# Designing a minibinder against the toxin RelE

Let's begin with a histidine. It sat on a strand of our target, the addiction module toxin RelE from Microbacteriaceae, where both a strand and a helix of an 89-residue minibinder reached it.

The target: MRVEFSEEADDKLDFYEQTDRQLYDAFFDVIDLIANDSSEVFLRRHYLRPPGAYAVEVVVRARSTNDVYYLFWEEEPGGVAFIKAVATTHTRLS

The starting binder: NNKILERRIENIIFEGRIIEVIIELYKNEVILYANFIDLEGQPRELITLIDIDESMSEEEIMREIRKGIGSALPIILAPLILQAEKAAQ

This is the structural model for those sequences.
């Protein structure tokens, strides 16, 4: 699929590129899977509405933290994967 | 997954909040519908798909359902869910 980004997702990824390269790389590992193999179950398992997006947990290898990382995306007409947001939380609840 | 084999409704207490979870059983999947009010007061629905197959016992299916609920709960409390809503417009 062709990948497009919301302005908010672009800004956040630019911020991580400067401040947290491991997290930036982890987000782009997931984005690359969306582009190349978008049918993977873990990419589509959780769907949140509103806003109408798949919610994907992003794992940063060798990092054990209370922060939980998510990527929100939706499939759009014309074979487009639209990255709506990238996010962290400070709480992991399970 | 055109035919529902079983449907249940369970209420889960999570951080002082009640979350209604509708559980729909199909031949090869379970669909969870979690309806909640987020931290900003916005009503939301989280839909979670769980792969199962006919060889699984009832206990194995229930274990997968509990895992699916557990993986869904952090999404409910993610403070940045609100940022995704703005991008959807």
């Amino acid at each position: 699929m062709r990948v497009e980004f919301s302005e908010e997702a672009d800004d956040k990824l630019d911020f991580y590129e400067q401040t947290d390269r491991q997290l930036y790389d982890a987000f782009f590992d997931v984005i690359d899977l969306i582009a190349n193999d978008s049918s993977e179950v873990f990419l589509r398992r959780h769907y949140l509405r509103p806003p109408g997006a798949y919610a994907v947990e992003v794992v940063v290898r060798a990092r054990s933290t209370n922060d939980v990382y998510y990527l929100f995306w939706e499939e759009e007409p014309g074979g487009v994967a639209f990255i709506k947001a990238v996010a962290t939380t400070h709480t992991r609840l399970s | 997954n055109n035919k529902i084999l079983e449907r249940r409704i369970e209420n889960i207490i999570f951080e002082g909040r009640i979350i209604e979870v509708i559980i729909e059983l199909y031949k090869n999947e379970v669909i969870l519908y979690a309806n909640f009010i987020d931290l900003e007061g916005q009503p939301r629905e989280l839909i979670t798909l769980i792969d199962i197959d006919e060889s699984m016992s009832e206990e194995e299916i229930m274990r997968e359902i509990r895992k699916g609920i557990g993986s869904a709960l952090p999404i409910i409390l993610a403070p940045l869910i609100l940022q995704a809503e703005k991008a959807a417009q």

That histidine was the target's His46. The binder's fourth strand paired with the target from Arg45 to Arg49, while its helix lay across the target's Ala55, Tyr70, Phe72 and Ala87. Every structure and binding effect you will meet was computed, and however plausible, none was measured.

## Leucine 46 to methionine, alanine 84 to glutamine

Where we swapped the binder's leucine 46 to methionine and alanine 84 to glutamine, predicted affinity slipped. On the pairing strand, Met46 kept the target's His46 and Leu48 and added Tyr47. On the helix, Ala84 had rested against the target's Phe72, whereas Gln84 merely grazed Pro51, and the binder shifted. A polar side chain may have suited that aromatic surface poorly, but neither swap was tested alone.

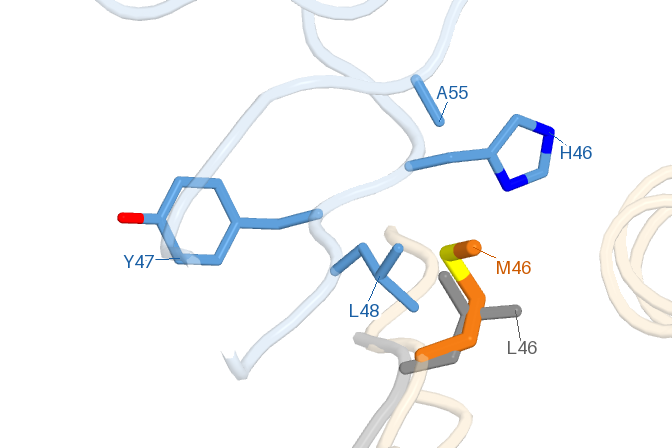
Leucine 46 to methionine beside the target's His46, Tyr47 and Leu48, with the old side chain gray, the new one orange and target residues blue. Only one of the repeated predictions is pictured each time, with dashes for its possible hydrogen bonds; the description keeps to bonds found in a majority of the models.

## Phenylalanine 14 to proline, isoleucine 75 to histidine

Back on the starting design, the change was phenylalanine 14 to proline with isoleucine 75 to histidine, and the modelled hold was looser. Position 14, on the first strand, had no lasting target contact either way. The helix's His75 met the same target residues as isoleucine, His46, Ala55 and Tyr70, though the pose moved. Proline may have strained its strand, or histidine may have been too polar.

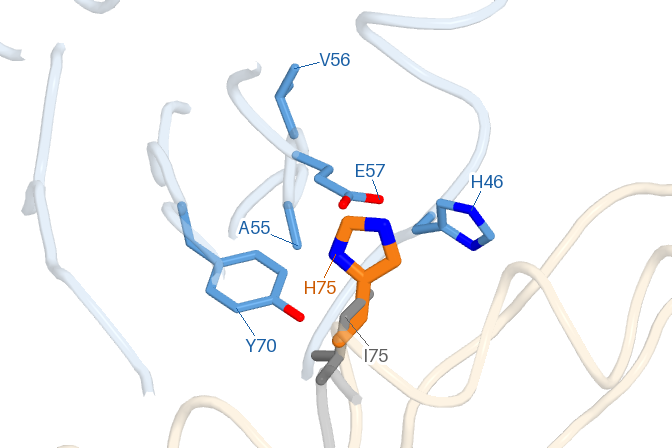
Isoleucine 75 to histidine near the target's His46, Ala55 and Tyr70.

## Isoleucine 47 to glutamate, proline 74 to glycine

Swapping isoleucine 47 to glutamate and proline 74 to glycine boosted predicted affinity. Glu47 kept the strand's backbone hydrogen bond to the target's Tyr47 but gave up packing against Tyr47 and Arg49. In the helix, Pro74 had only brushed the target's Tyr70, while Gly74 hydrogen-bonded to it through the backbone. The binder resettled, picking up contacts with the target's Pro50, Tyr47 and Glu57. We could not divide the credit, and both swaps went forward in the best design so far.

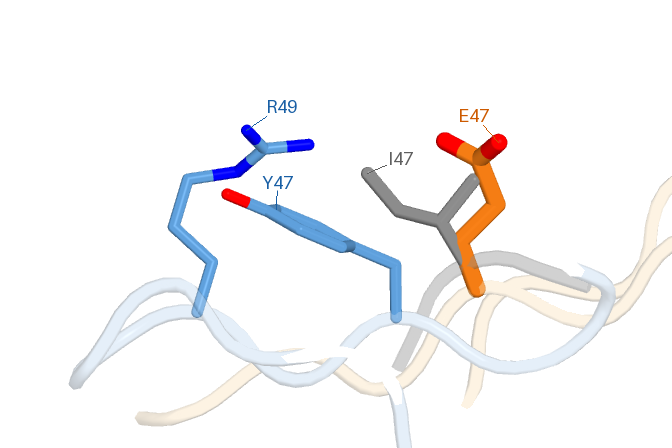
Isoleucine 47 to glutamate beside the target's Tyr47 and Arg49.

## Alanine 78 to glycine, leucine 82 to tyrosine

The variant with alanine 78 to glycine and leucine 82 to tyrosine came out as affinity-lowering in the prediction. Both helix positions lost their footing. Ala78 had nestled against the target's Tyr70 and Phe72, but glycine only skimmed Thr89. Leu82 had touched the target's Ala87, but tyrosine found no stable partner. Losing that nonpolar packing was the likely cost.

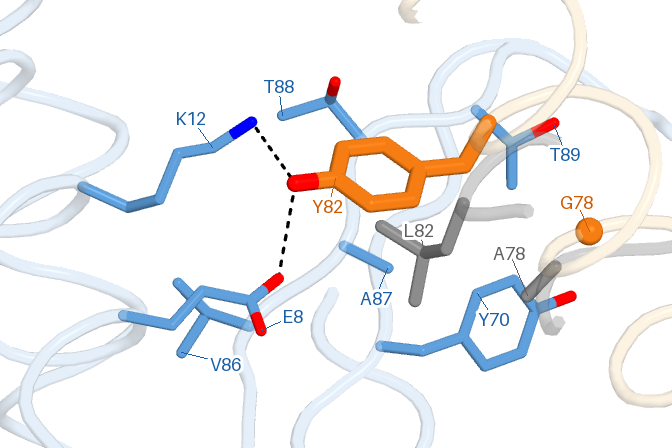
Alanine 78 to glycine and leucine 82 to tyrosine near the target's Tyr70, Ala87 and Thr89, with the old binder superimposed on the new pose.

## Phenylalanine 14 to lysine, glycine 70 to methionine

With phenylalanine 14 to lysine and glycine 70 to methionine, computed affinity fell. Phe14 had scarcely reached the target's Leu93, and neither new side chain held on to the target. Yet the pose shifted, and the binder's Ile75 left the target's Glu57 and Phe72, so the effect was probably indirect.

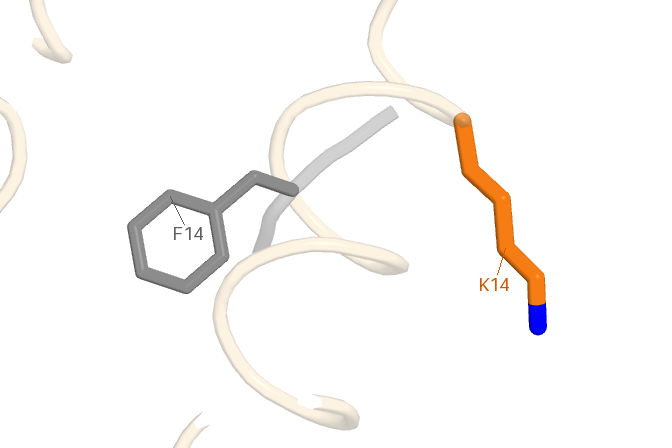
Phenylalanine 14 to lysine, with the old binder overlaid on the new pose and no target residue near enough to draw.

## Phenylalanine 36 to tyrosine, glutamate 45 to arginine

Next came phenylalanine 36 to tyrosine with glutamate 45 to arginine, and the predicted hold was far looser. The binder took a different pose altogether. Position 36, on the third strand, lost the target's Leu48, and position 45 lost its backbone pairing with the target's Arg49. Two facing arginines could have repelled each other, though the new hydroxyl beside a nonpolar patch could also have contributed.

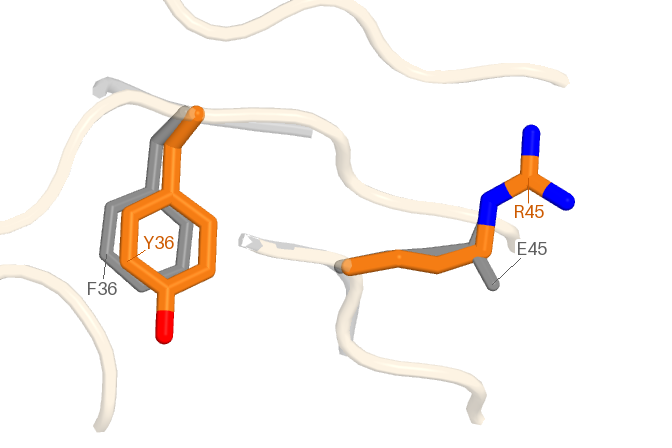
Phenylalanine 36 to tyrosine and glutamate 45 to arginine, with the old binder overlaid on the new pose and no target residue in range.

## Proline 79 to phenylalanine

The lone swap of proline 79 to phenylalanine raised predicted affinity. Both residues leaned on the target's Leu48, but the binder's Leu82 now also reached the target's Phe72 and Ala85. Some contacts went, including Gly74's hydrogen bond to the target's Tyr70. Presumably a larger hydrophobic side chain covered Leu48 better, or the helix benefited from shedding a proline. This became the best design so far.

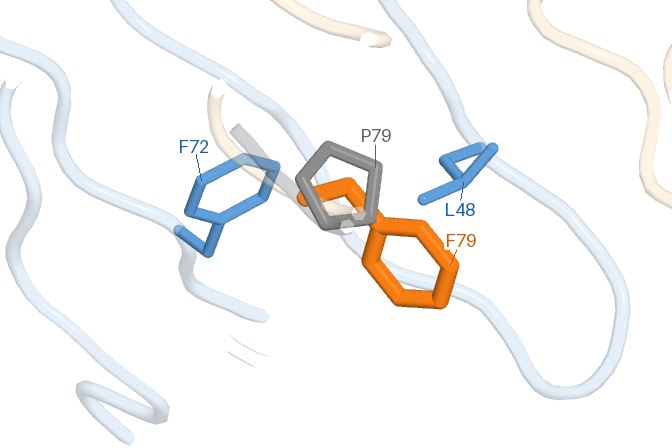
Proline 79 to phenylalanine beside the target's Leu48 and Phe72.

## Isoleucine 75 to leucine

The isoleucine 75 to leucine variant was predicted to lower affinity. Leucine still met the target's His46, Ala55 and Tyr70 but missed Phe72, and the binder's Ser71 lost its hydrogen bond to the target's Glu57. These side chains are isomers, so the site apparently cared about shape as well as hydrophobicity.

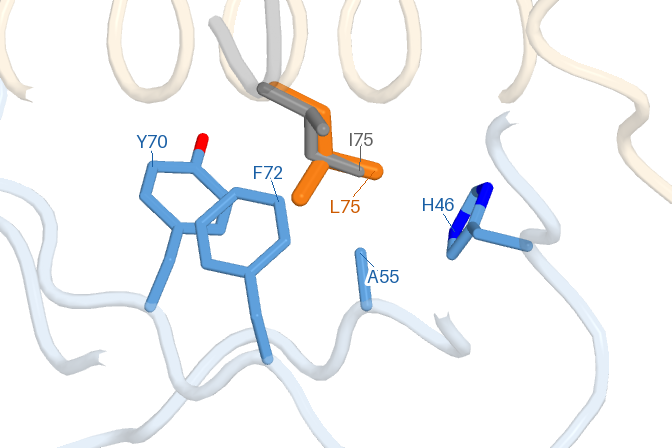
Isoleucine 75 to leucine among the target's His46, Ala55, Tyr70 and Phe72.

## Isoleucine 13 to glutamate

Where isoleucine 13 to glutamate was made, modelled affinity was preserved. Neither residue engaged the target from this spot on the first strand, which probably explained the tolerance. We carried neither this nor any other neutral variant forward.

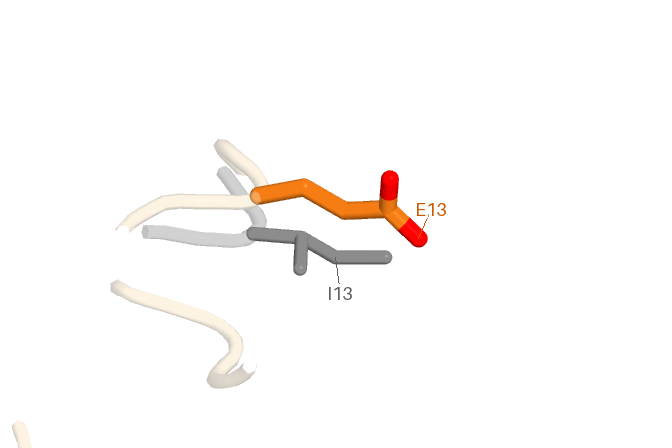
Isoleucine 13 to glutamate, with no target residue close enough to show.

## Arginine 44 to glutamate

Changing arginine 44 to glutamate left the predicted hold neither tighter nor looser. On the pairing strand, a hydrogen bond to the backbone of the target's Pro50 gave way to packing against that proline. Neither the bond nor the positive charge seemed essential.

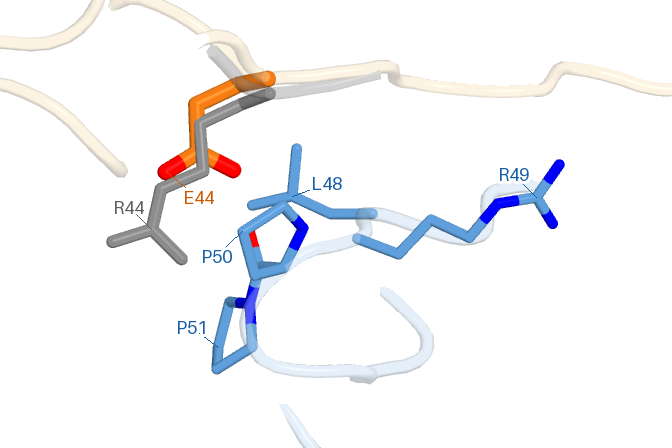
Arginine 44 to glutamate near the target's Arg49, Pro50 and Pro51.

## Glutamate 45 to phenylalanine, phenylalanine 79 to tyrosine

Swapping glutamate 45 to phenylalanine and phenylalanine 79 to tyrosine spared computed affinity. The binder's Glu45 and Glu47 had both formed salt bridges with the target's Arg49, and both bridges vanished. However, Phe45 kept the backbone pairing and lay against the target's Arg49 and Pro50, while Tyr79 stayed on Leu48. Packing may have compensated for the lost charge attraction.

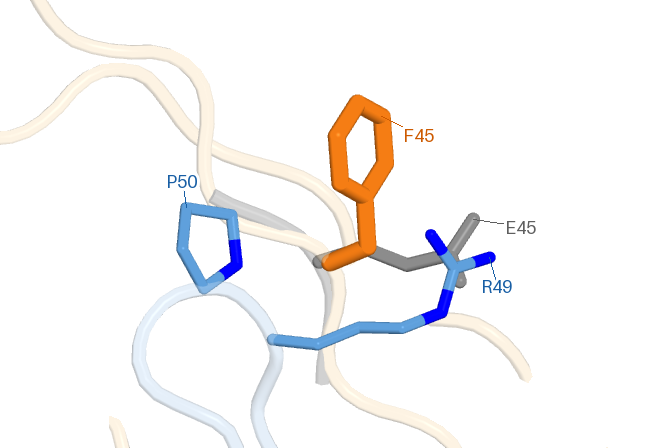
Glutamate 45 to phenylalanine beside the target's Arg49 and Pro50.

## Leucine 46 to lysine

Leucine 46 to lysine registered as affinity-lowering in the model. Leucine had spanned the target's His46, Tyr47 and Leu48, whereas lysine kept only His46, adding a hydrogen bond to it. That bond apparently could not repay the lost hydrophobic contact.

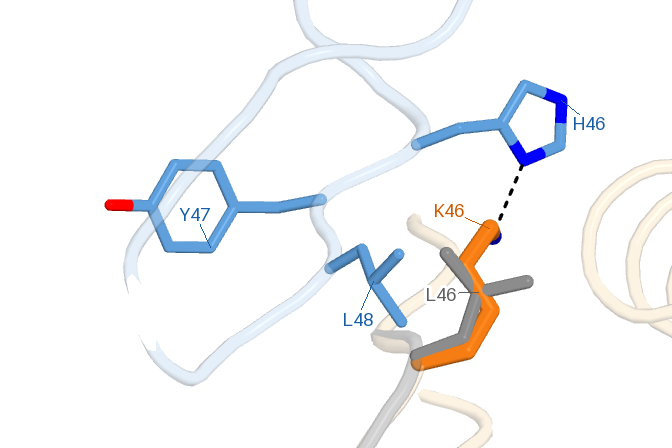
Leucine 46 to lysine beside the target's His46, Tyr47 and Leu48.

## Phenylalanine 79 to isoleucine

With phenylalanine 79 to isoleucine, predicted affinity held steady. Isoleucine kept the target's Leu48 and added Phe72, while the binder's Ala78 let go of Phe72 and its Leu82 let go of the target's Ala85. So position 79 did not seem to need an aromatic ring.

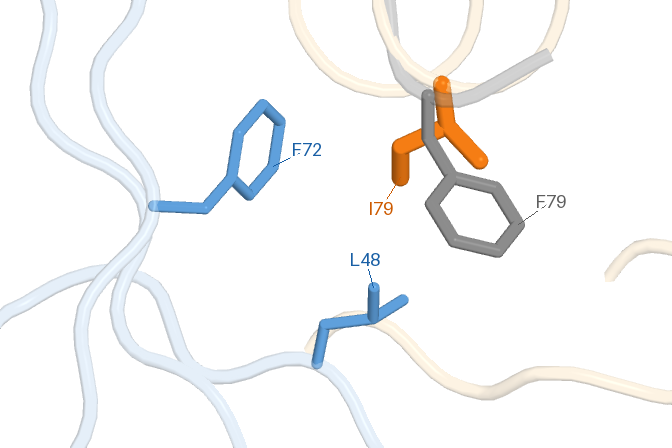
Phenylalanine 79 to isoleucine near the target's Leu48 and Phe72.

## Proline 43 to leucine

The change of proline 43 to leucine made no real difference to the modelled hold. At this end of the pairing strand, both residues only grazed the target's Pro50, so little was probably at stake.

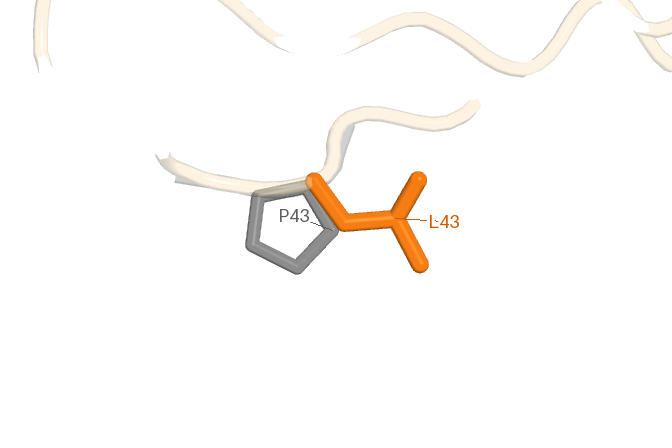
Proline 43 to leucine, with no target residue within drawing distance.

## Alanine 78 to lysine, glutamate 85 to serine

Swapping alanine 78 to lysine and glutamate 85 to serine severely compromised predicted affinity. Lys78 kept the target's Tyr70 and hydrogen-bonded to the backbone of Thr89, but lost Phe72. Farther along the helix, Ser85 abandoned glutamate's salt bridge with the target's Lys12. A long, charged residue in alanine's place, the missing bridge, or both could have been responsible.

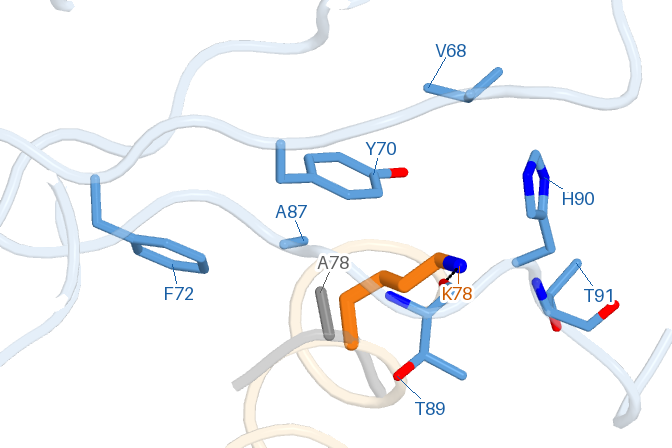
Alanine 78 to lysine near the target's Tyr70, Phe72 and Thr89.

## Glutamate 45 to asparagine, leucine 82 to tryptophan

The variant with glutamate 45 to asparagine and leucine 82 to tryptophan was computed to preserve affinity. Asn45 dropped the salt bridge to the target's Arg49 but retained the backbone bond. Trp82 kept the target's Ala85 and traded Phe72 and Ala87 for packing and a hydrogen bond with Glu8. Gains and losses may have balanced.

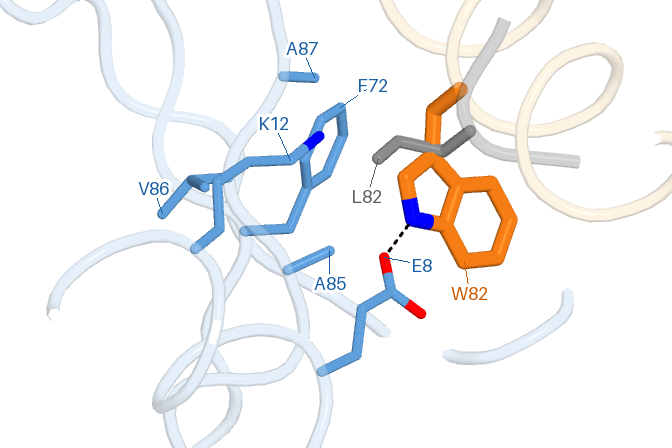
Leucine 82 to tryptophan near the target's Glu8, Phe72, Ala85 and Ala87.

## Glutamate 45 to isoleucine, leucine 82 to isoleucine

Where we made glutamate 45 to isoleucine and leucine 82 to isoleucine, expected affinity stayed level. Ile45 replaced the salt bridge with packing against the target's Arg49, and again the backbone pairing survived. Ile82 met the target's Phe72, Ala85 and Ala87 just as leucine had, suggesting some freedom of shape here.

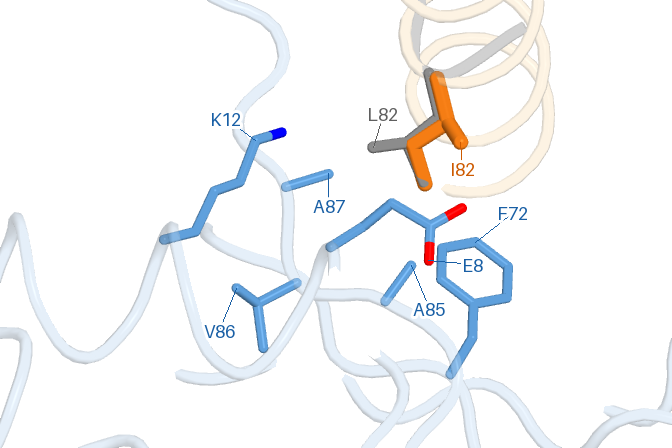
Leucine 82 to isoleucine near the target's Phe72, Ala85 and Ala87.

## Leucine 77 to tyrosine

With leucine 77 to tyrosine, the predicted hold was about the same. This helix position moved its contact from the target's Thr89 to Leu93, seemingly an even trade.

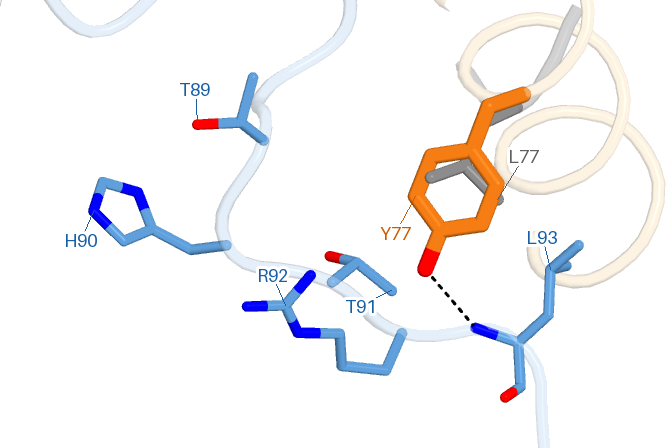
Leucine 77 to tyrosine beside the target's Thr89 through Leu93.

## What this target wants from a binder

The best design overall carried isoleucine 47 to glutamate, proline 74 to glycine and proline 79 to phenylalanine. It was predicted to bind better than the start, with a confidently modelled interface.

Its sequence: NNKILERRIENIIFEGRIIEVIIELYKNEVILYANFIDLEGQPRELETLIDIDESMSEEEIMREIRKGIGSALGIILAFLILQAEKAAQ

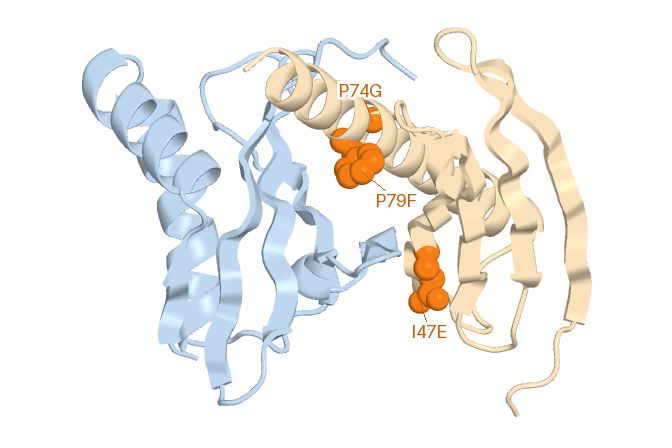
The final complex, with the target pale blue, the binder pale orange and the changed side chains as orange spheres.

So what did the predictions favor? First, they favored a strand whose positions 45, 47 and 49 paired through the backbone with the target's Arg49, Tyr47 and Arg45. Hydrophobic Leu46 on that strand did better than lysine. Position 45 accepted acidic, neutral polar and nonpolar side chains, so its salt bridge looked optional.

Second, they favored a helix with a nonpolar face: isoleucine at 75, ahead of leucine, against the target's His46, Ala55, Tyr70 and Phe72, and a sizeable side chain such as phenylalanine or isoleucine at 79, ahead of proline, against the target's Leu48. Binder positions 43, 44, 77 and 82 allowed some variety.

The remaining advice rested on paired swaps and was less certain. The predictions favored keeping Glu47 with Gly74, and retaining the binder's Phe36, its small Ala78 and the Glu85 that faced the target's Lys12. They also argued against an arginine opposite the target's Arg49, and against assuming that positions with little target contact, such as 14 and 70, were free to change.